Researcher: Which surface of the target, a ferredoxin from Bacillota, does this nanobody cover?

The target sequence is: MKMNRNEMEALYAFGCPNLKATVERLRMVAALAPDPAAKKLFYMLSVKLSAEGVERWYRCFYRKLRVLKDRREGCYDETDED

The starting nanobody is: QVQLQESGGGLVQPGGSLRLSCAASGDFSRVIIVGWYRQAPGHQRELVAVKYVFLPPYYTESVKGRFTISRDNARKMVYLQMNSLKPEDTAVYYCNARSFGPDPDSPELYEYWGQGTQVTVSS

Modeller: It covers a mostly helical face, with a nonpolar stretch including the target's Phe14, Leu32, Pro34 and Phe42 and polar residues such as Asn18 and Arg25 nearby. Numbering runs sequentially along each chain, not by an antibody scheme. All structures and outcomes here are computed, and none has been confirmed by experiment.

Researcher: The starting design is our reference until another beats it. In CDR2, its Tyr58 rests against the target's Pro34 and Asp35. Is the Y58K design a poorer binder?

Modeller: Yes, it is predicted to be far poorer. Lys58 has no reliable placement, so I can't describe its contacts. Aromatic rings stack well on proline, and a flexible lysine probably cannot supply that surface, even with an aspartate nearby to attract it.

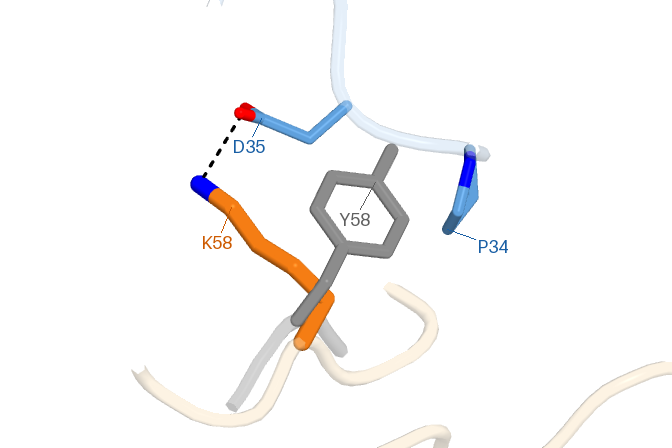
Y58K is shown with the target's Pro34 and Asp35, with the old side chain gray, the new one orange and target residues blue. In every panel, a dashed line is a polar contact in that particular model; only those that persist from model to model count as bonds in the text.

Researcher: Leu109 in CDR3 lies against the target's Met28. Does the L109V design hold on more tightly?

Modeller: Seemingly not; its predicted grip loosens. Val109 touches both Met28 and Leu32, but CDR2 contacts shift. The binder's Tyr52 trades its hydrogen bond to the Ala33 backbone for one to Asp35, and its Tyr58 leaves Pro34. The shorter, branched side chain may change how the whole nanobody sits.

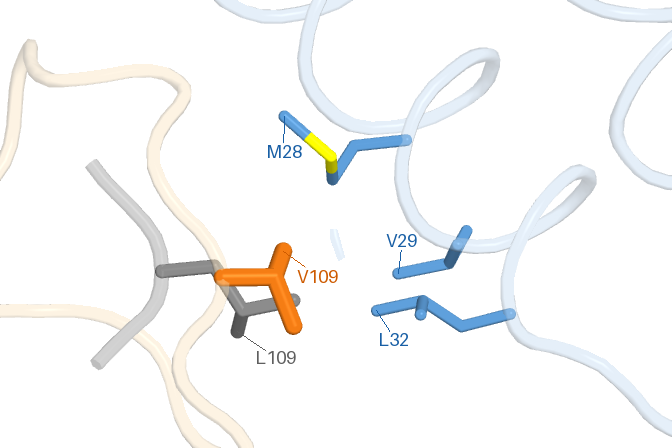
L109V is shown with the target's Met28, Val29 and Leu32.

Researcher: Tyr52 in CDR2 hydrogen-bonds to the backbone of the target's Val29 and Ala33 and packs against Ala33 and Phe42. Asp105 in CDR3 touches the target's Asn18 and bonds to its backbone. How do Y52L and D105N together alter the interaction?

Modeller: The predicted interaction is enhanced, and this design becomes the reference. Leu52 and Asn105 keep the packing but give up those hydrogen bonds. The binder's Ile33 also reaches Leu32, while its Phe54 leaves Leu41. Leucine may fit the nonpolar patch more easily, or removing a charge may help, but I can't separate the two replacements.

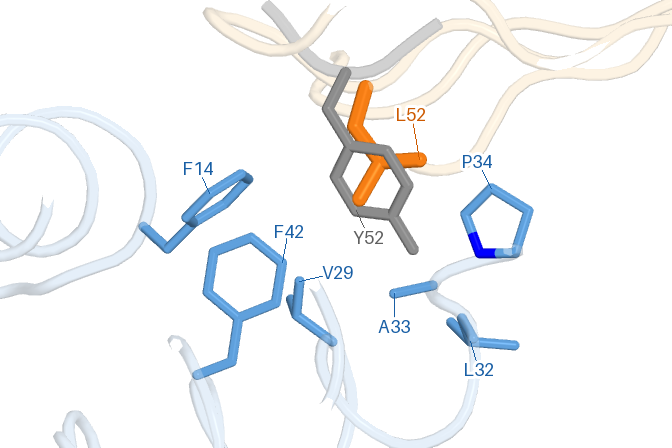
Y52L is shown with the target's Phe14, Val29, Leu32, Ala33, Pro34 and Phe42.

Researcher: Back at the binder's Leu109, which touches the target's Met28, would L109R compromise the hold?

Modeller: Yes, the prediction is that it compromises it badly. Arg109 has no dependable pose. A long, charged side chain is probably ill suited to nonpolar Met28 and Leu32. Since valine also falls short, shape seems to matter here along with hydrophobicity.

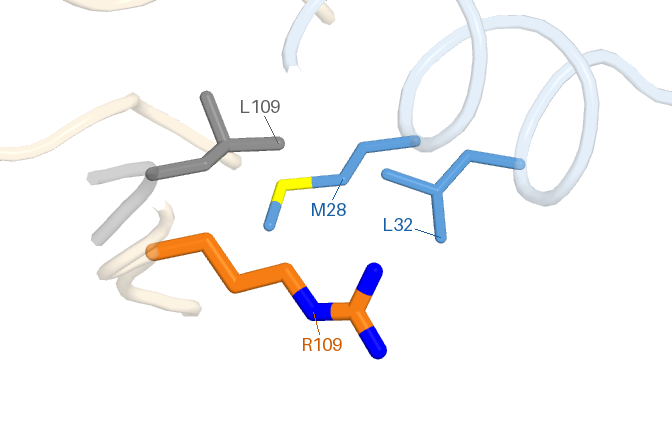
L109R is shown with the target's Met28 and Leu32.

Researcher: Phe100 in CDR3 packs against the target's Phe14 and Arg25. Is F100D likely to hurt the interaction?

Modeller: Yes, it is predicted to hurt. Asp100 forms a salt bridge with Arg25, and the binder's Leu109 now touches that arginine too, but position 100 loses Phe14. The charge pair apparently cannot repay the loss of a ring that covers both an aromatic neighbour and the arginine's side chain.

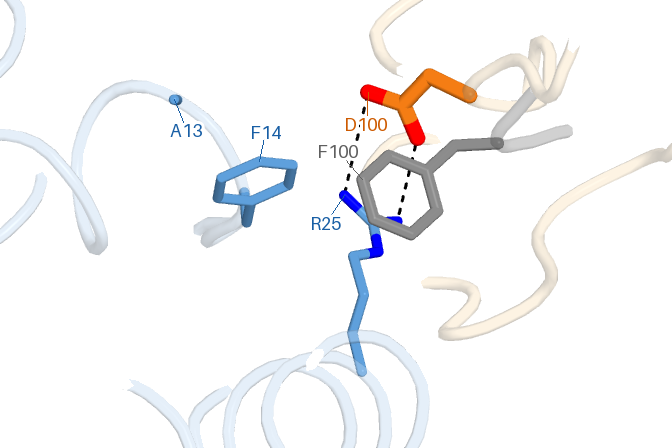
F100D is shown with the target's Ala13, Phe14 and Arg25.

Researcher: Val53 in CDR2 touches the target's Phe14, which the binder's Phe100 contacts along with Arg25. Give me a call on V53I with F100Y: keep, cut or indifferent?

Modeller: Cut; predicted binding worsens. Ile53 adds contact with Ala13, and Tyr100 keeps the ring's packing while hydrogen-bonding to the Phe14 backbone. These contacts don't explain the decline. Both side chains grow near Phe14, so crowding is possible, but neither can be blamed alone.

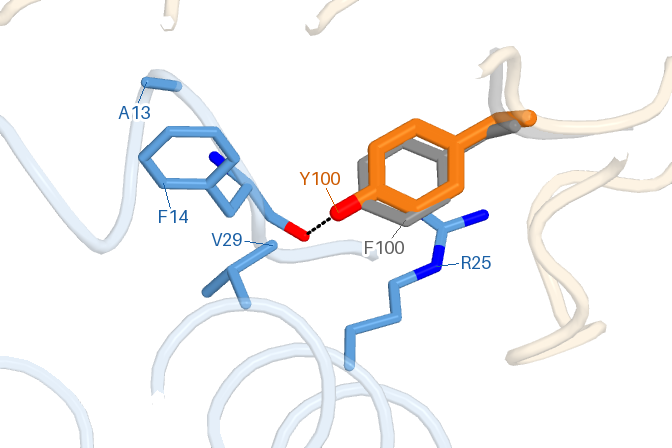
F100Y is shown with the target's Ala13, Phe14, Arg25 and Val29.

Researcher: Asp27 in CDR1 has no consistent contact with the target. Is the D27E design a poorer binder than the reference?

Modeller: No, it is predicted to be about equivalent, so Asp27 stays. Glu27 finds no lasting partner either. Lengthening a side chain of the same charge outside the interface would be expected to matter little.

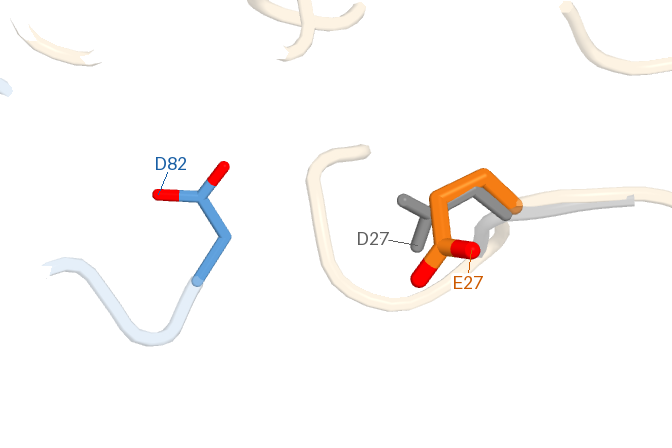
D27E is shown with the target's Asp82.

Researcher: In CDR3, Gly101 makes no stable contact, while Pro107 sits against the target's Ala21 and Glu24. Does a design with G101S and P107A hold on more tightly?

Modeller: Seemingly not; the modelled grip stays similar, and the reference is unchanged. Ser101 only grazes Arg25, and Ala107 covers the same residues as proline. Each replacement could be neutral, or their effects could cancel.

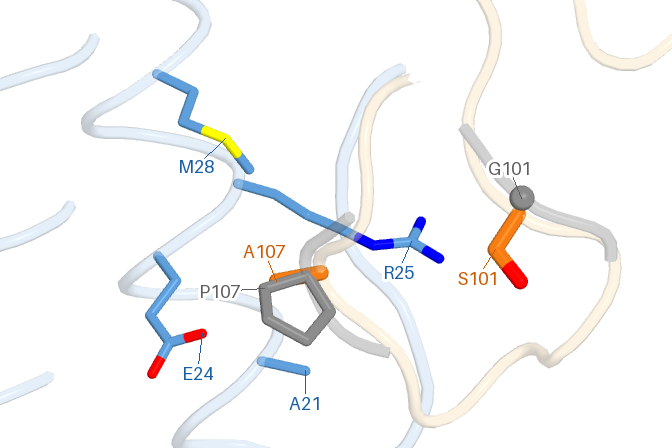
G101S and P107A are shown with the target's Ala21, Glu24, Arg25 and Met28.

Researcher: Ile32 in CDR1 leans on the target's Phe14. How does I32N alter the interaction?

Modeller: It is predicted to enhance it, making this the new reference. Asn32 still touches Phe14 and adds a hydrogen bond to the Ala13 backbone. The binder's Ile33 moves from Leu32 to Phe14, its Phe54 regains Leu41, and its Phe100 reaches Val29. The amide probably satisfies an exposed backbone group near the helix end, which isoleucine cannot do, and lets its neighbours settle.

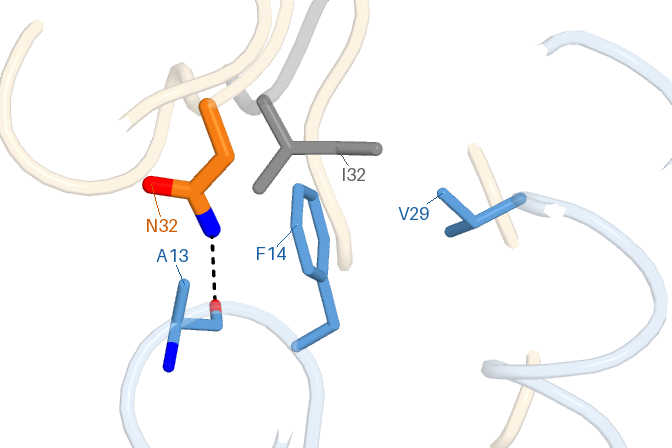
I32N is shown with the target's Ala13, Phe14 and Val29.

Researcher: Pro104 in CDR3 meets the target's Pro17. Would P104M compromise the hold?

Modeller: Unlikely; the predicted hold stays about the same, and we retain proline. Met104 lies against Pro17 as well, suggesting that either nonpolar side chain can supply this contact.

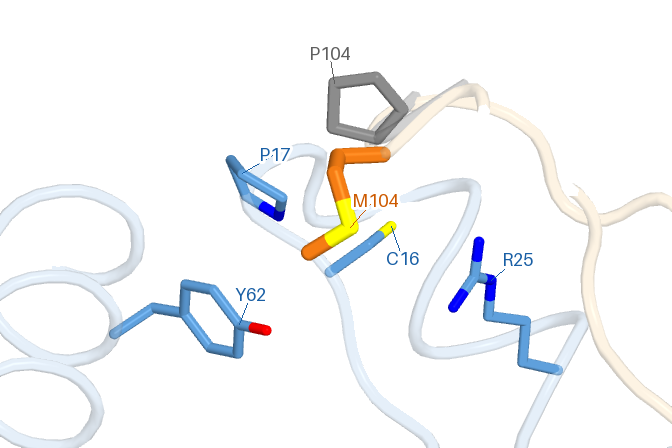
P104M is shown with the target's Cys16, Pro17, Arg25 and Tyr62.

Researcher: Phe54 in CDR2 is surrounded by the target's Asn6, Glu9, Ala10, Leu41 and Phe42. Is F54H likely to hurt?

Modeller: Yes, the predicted damage is large. His54 loses those contacts and touches only Ala13, and a new contact between the binder's Leu47 and Pro34 does not compensate. The smaller, more polar ring probably fills this space between helices poorly.

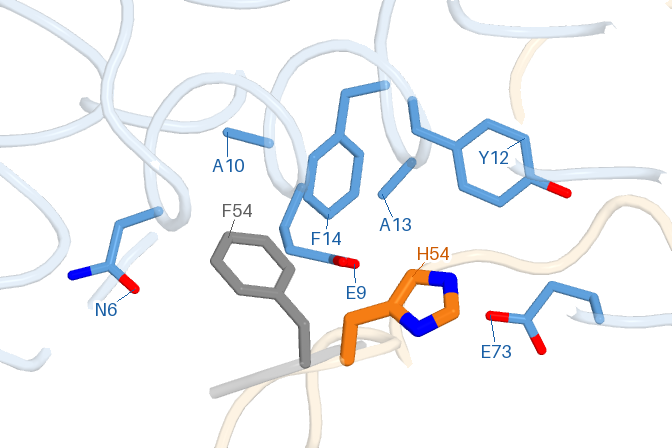
F54H is shown with the target's Asn6, Glu9, Ala10, Tyr12, Ala13 and Phe14.

Researcher: In the present reference, the binder's Gly101 just brushes the target's Arg25. What is your call on G101S alone: keep, cut or indifferent?

Modeller: Keep; predicted binding improves, and this becomes the reference. The backbone of Ser101 hydrogen-bonds to Arg25. Further along CDR3, Pro104 gains a backbone-to-backbone bond with the target's Asn18, and Asn105 bonds to Asn18 too. Replacing flexible glycine may steady the loop. The earlier design with serine also had Ala107 and lacked Asn32, so context may explain the different result.

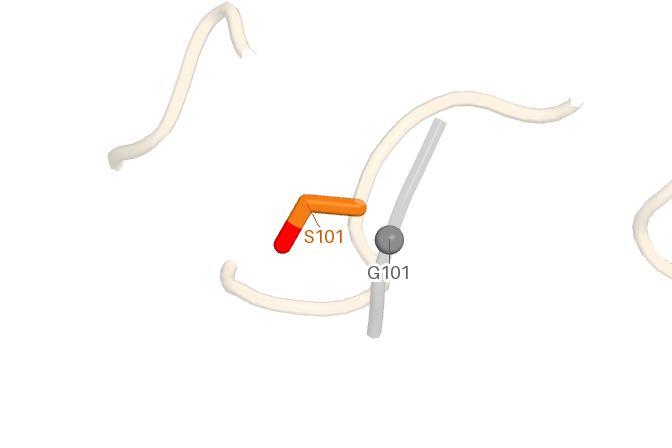
G101S is shown, with no target residue close enough to be drawn.

Researcher: The binder's Ser101 now bonds to the target's Arg25 through its backbone, and Pro107 still touches Ala21 and Glu24. Is a design with S101D and P107S a poorer binder?

Modeller: No, the two are computed to be about equivalent, so the reference stands. Asp101 preserves the backbone bond, while Ser107 keeps the packing and adds a hydrogen bond to Glu24. That bond brings no evident net gain, perhaps because water serves an exposed glutamate just as well.

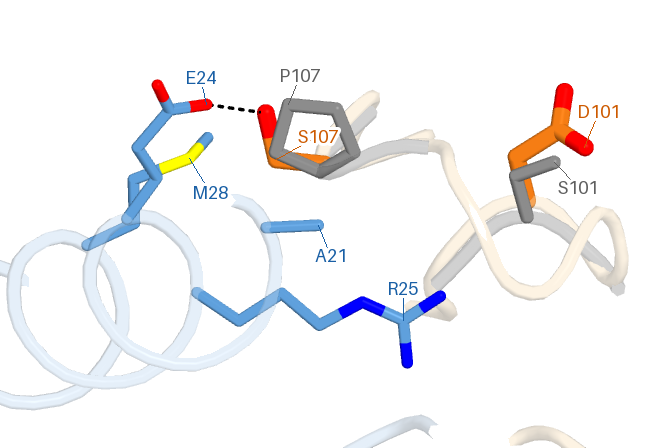
S101D and P107S are shown with the target's Ala21, Glu24, Arg25 and Met28.

Researcher: What about P107A alone, at that same contact with the target's Ala21 and Glu24? Does the nanobody hold on more tightly?

Modeller: Seemingly not; the predicted grip is much the same, and Pro107 remains. Ala107 touches both residues, and the binder's Leu109 picks up Met28 again. A small side chain appears sufficient here, without proline's rigidity.

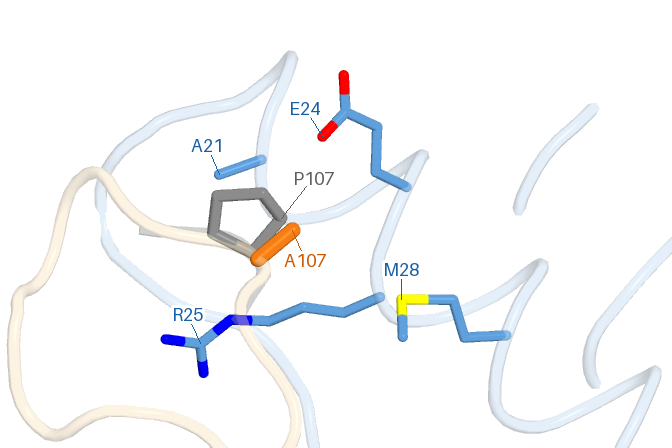
P107A is shown with the target's Ala21, Glu24, Arg25 and Met28.

Researcher: The binder's Ser101 has its backbone bond to the target's Arg25, and Pro104 touches Pro17 and shares a backbone bond with Asn18. How do S101P and P104R alter the interaction?

Modeller: The predicted interaction is diminished. Both new residues bond to Arg25 through their backbones, but position 104 leaves Pro17 and Asn18. The binder's Asn105 loses its bond to Asn18 and its Asp103 its bond to Arg25, while Pro102 reaches the target's Arg66. The loop seems to rearrange at the cost of its Asn18 attachment, though either replacement could be responsible.

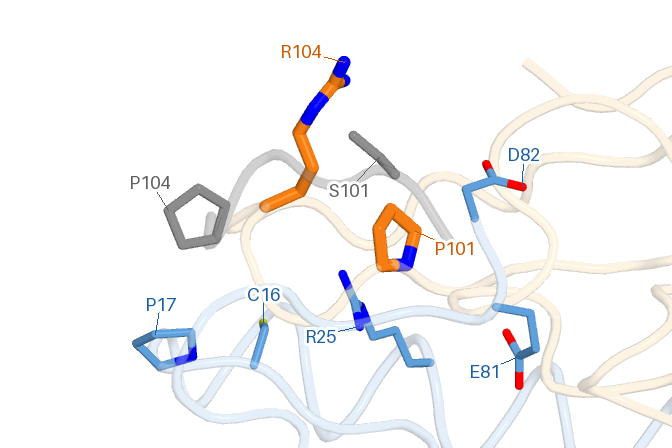
S101P and P104R are shown with the target's Cys16, Pro17, Arg25, Glu81 and Asp82.

Researcher: Val53 in CDR2 now makes only glancing contact with the target's Ala13 and Phe14. Would V53A compromise the hold?

Modeller: Unlikely; the hold is predicted to stay similar, so valine stays. Ala53 packs against Phe14, the binder's Leu52 shifts from Phe14 and Phe42 to Ala33, and Pro104 loses its bond with Asn18. Valine's extra bulk seems to contribute little.

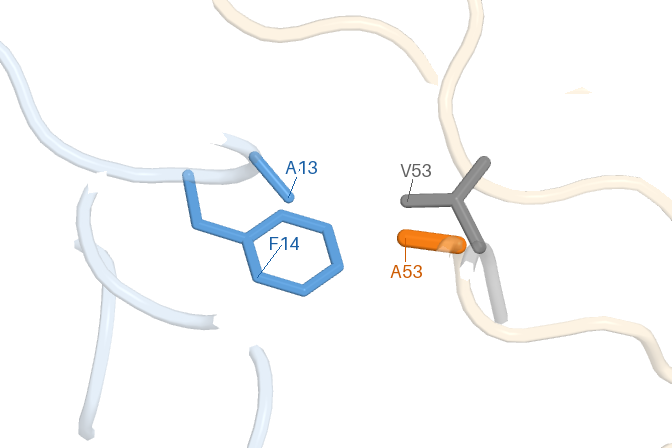
V53A is shown with the target's Ala13 and Phe14.

Researcher: The binder's Phe54 contacts the target's Asn6, Glu9, Ala10, Ala13, Leu41 and Phe42. Is F54L likely to hurt?

Modeller: Yes, it is expected to hurt severely. Leu54 retains only Glu9, while the binder's Ile33 loses Phe14 and its Tyr58 loses Asp35. Taken with histidine, this suggests that the site needs a large, flat, nonpolar ring, and that hydrophobicity or aromaticity alone is not enough.

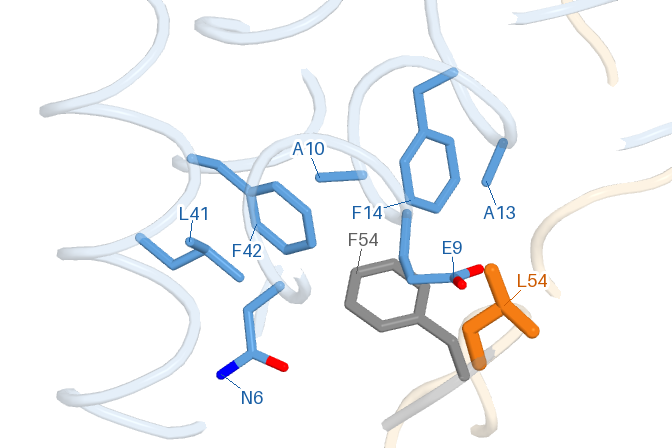
F54L is shown with the target's Asn6, Glu9, Ala10, Ala13, Phe14, Leu41 and Phe42.

Researcher: Which design is best overall?

Modeller: The one carrying I32N, Y52L, G101S and D105N. It is predicted to bind far better than the starting nanobody, with a confidently modelled interface.

Its sequence is: QVQLQESGGGLVQPGGSLRLSCAASGDFSRVNIVGWYRQAPGHQRELVAVKLVFLPPYYTESVKGRFTISRDNARKMVYLQMNSLKPEDTAVYYCNARSFSPDPNSPELYEYWGQGTQVTVSS

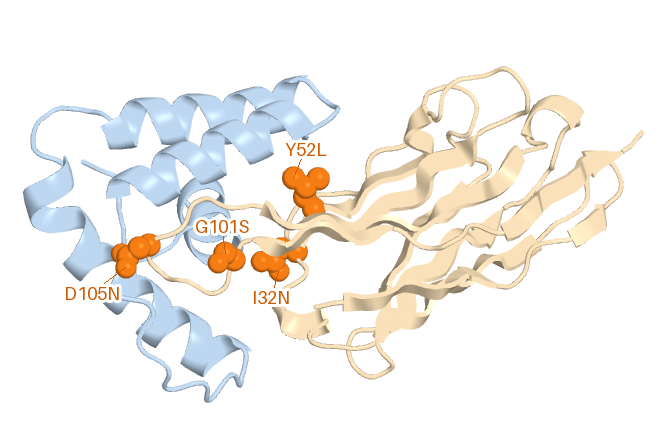
The final complex is shown with the target pale blue, the binder pale orange and the side chains that differ from the start as orange spheres.

Researcher: What does this target want from a binder?

Modeller: The predictions favor aromatic rings at three binder positions: Phe54 between the target's Ala10, Leu41 and Phe42, Tyr58 on Pro34 and Asp35, and Phe100 across Phe14 and Arg25. They also favor leucine at 109, near Met28, over valine or arginine.

Around that nonpolar core, they favor well-placed hydrogen bonds: Asn32 to the target's Ala13 backbone, and a CDR3 with Ser101 that meets Arg25 and Asn18 largely through its own backbone. Leu52 and Asn105 are supported only as a pair. Binder positions 27, 53, 104 and 107 tolerate some replacements with little predicted change.

They argue against shrinking the ring at 54, putting charges at 58, 100 or 109, and pulling CDR3 away from Asn18. An added salt bridge or hydrogen bond does not by itself improve predicted binding, particularly when it costs aromatic packing.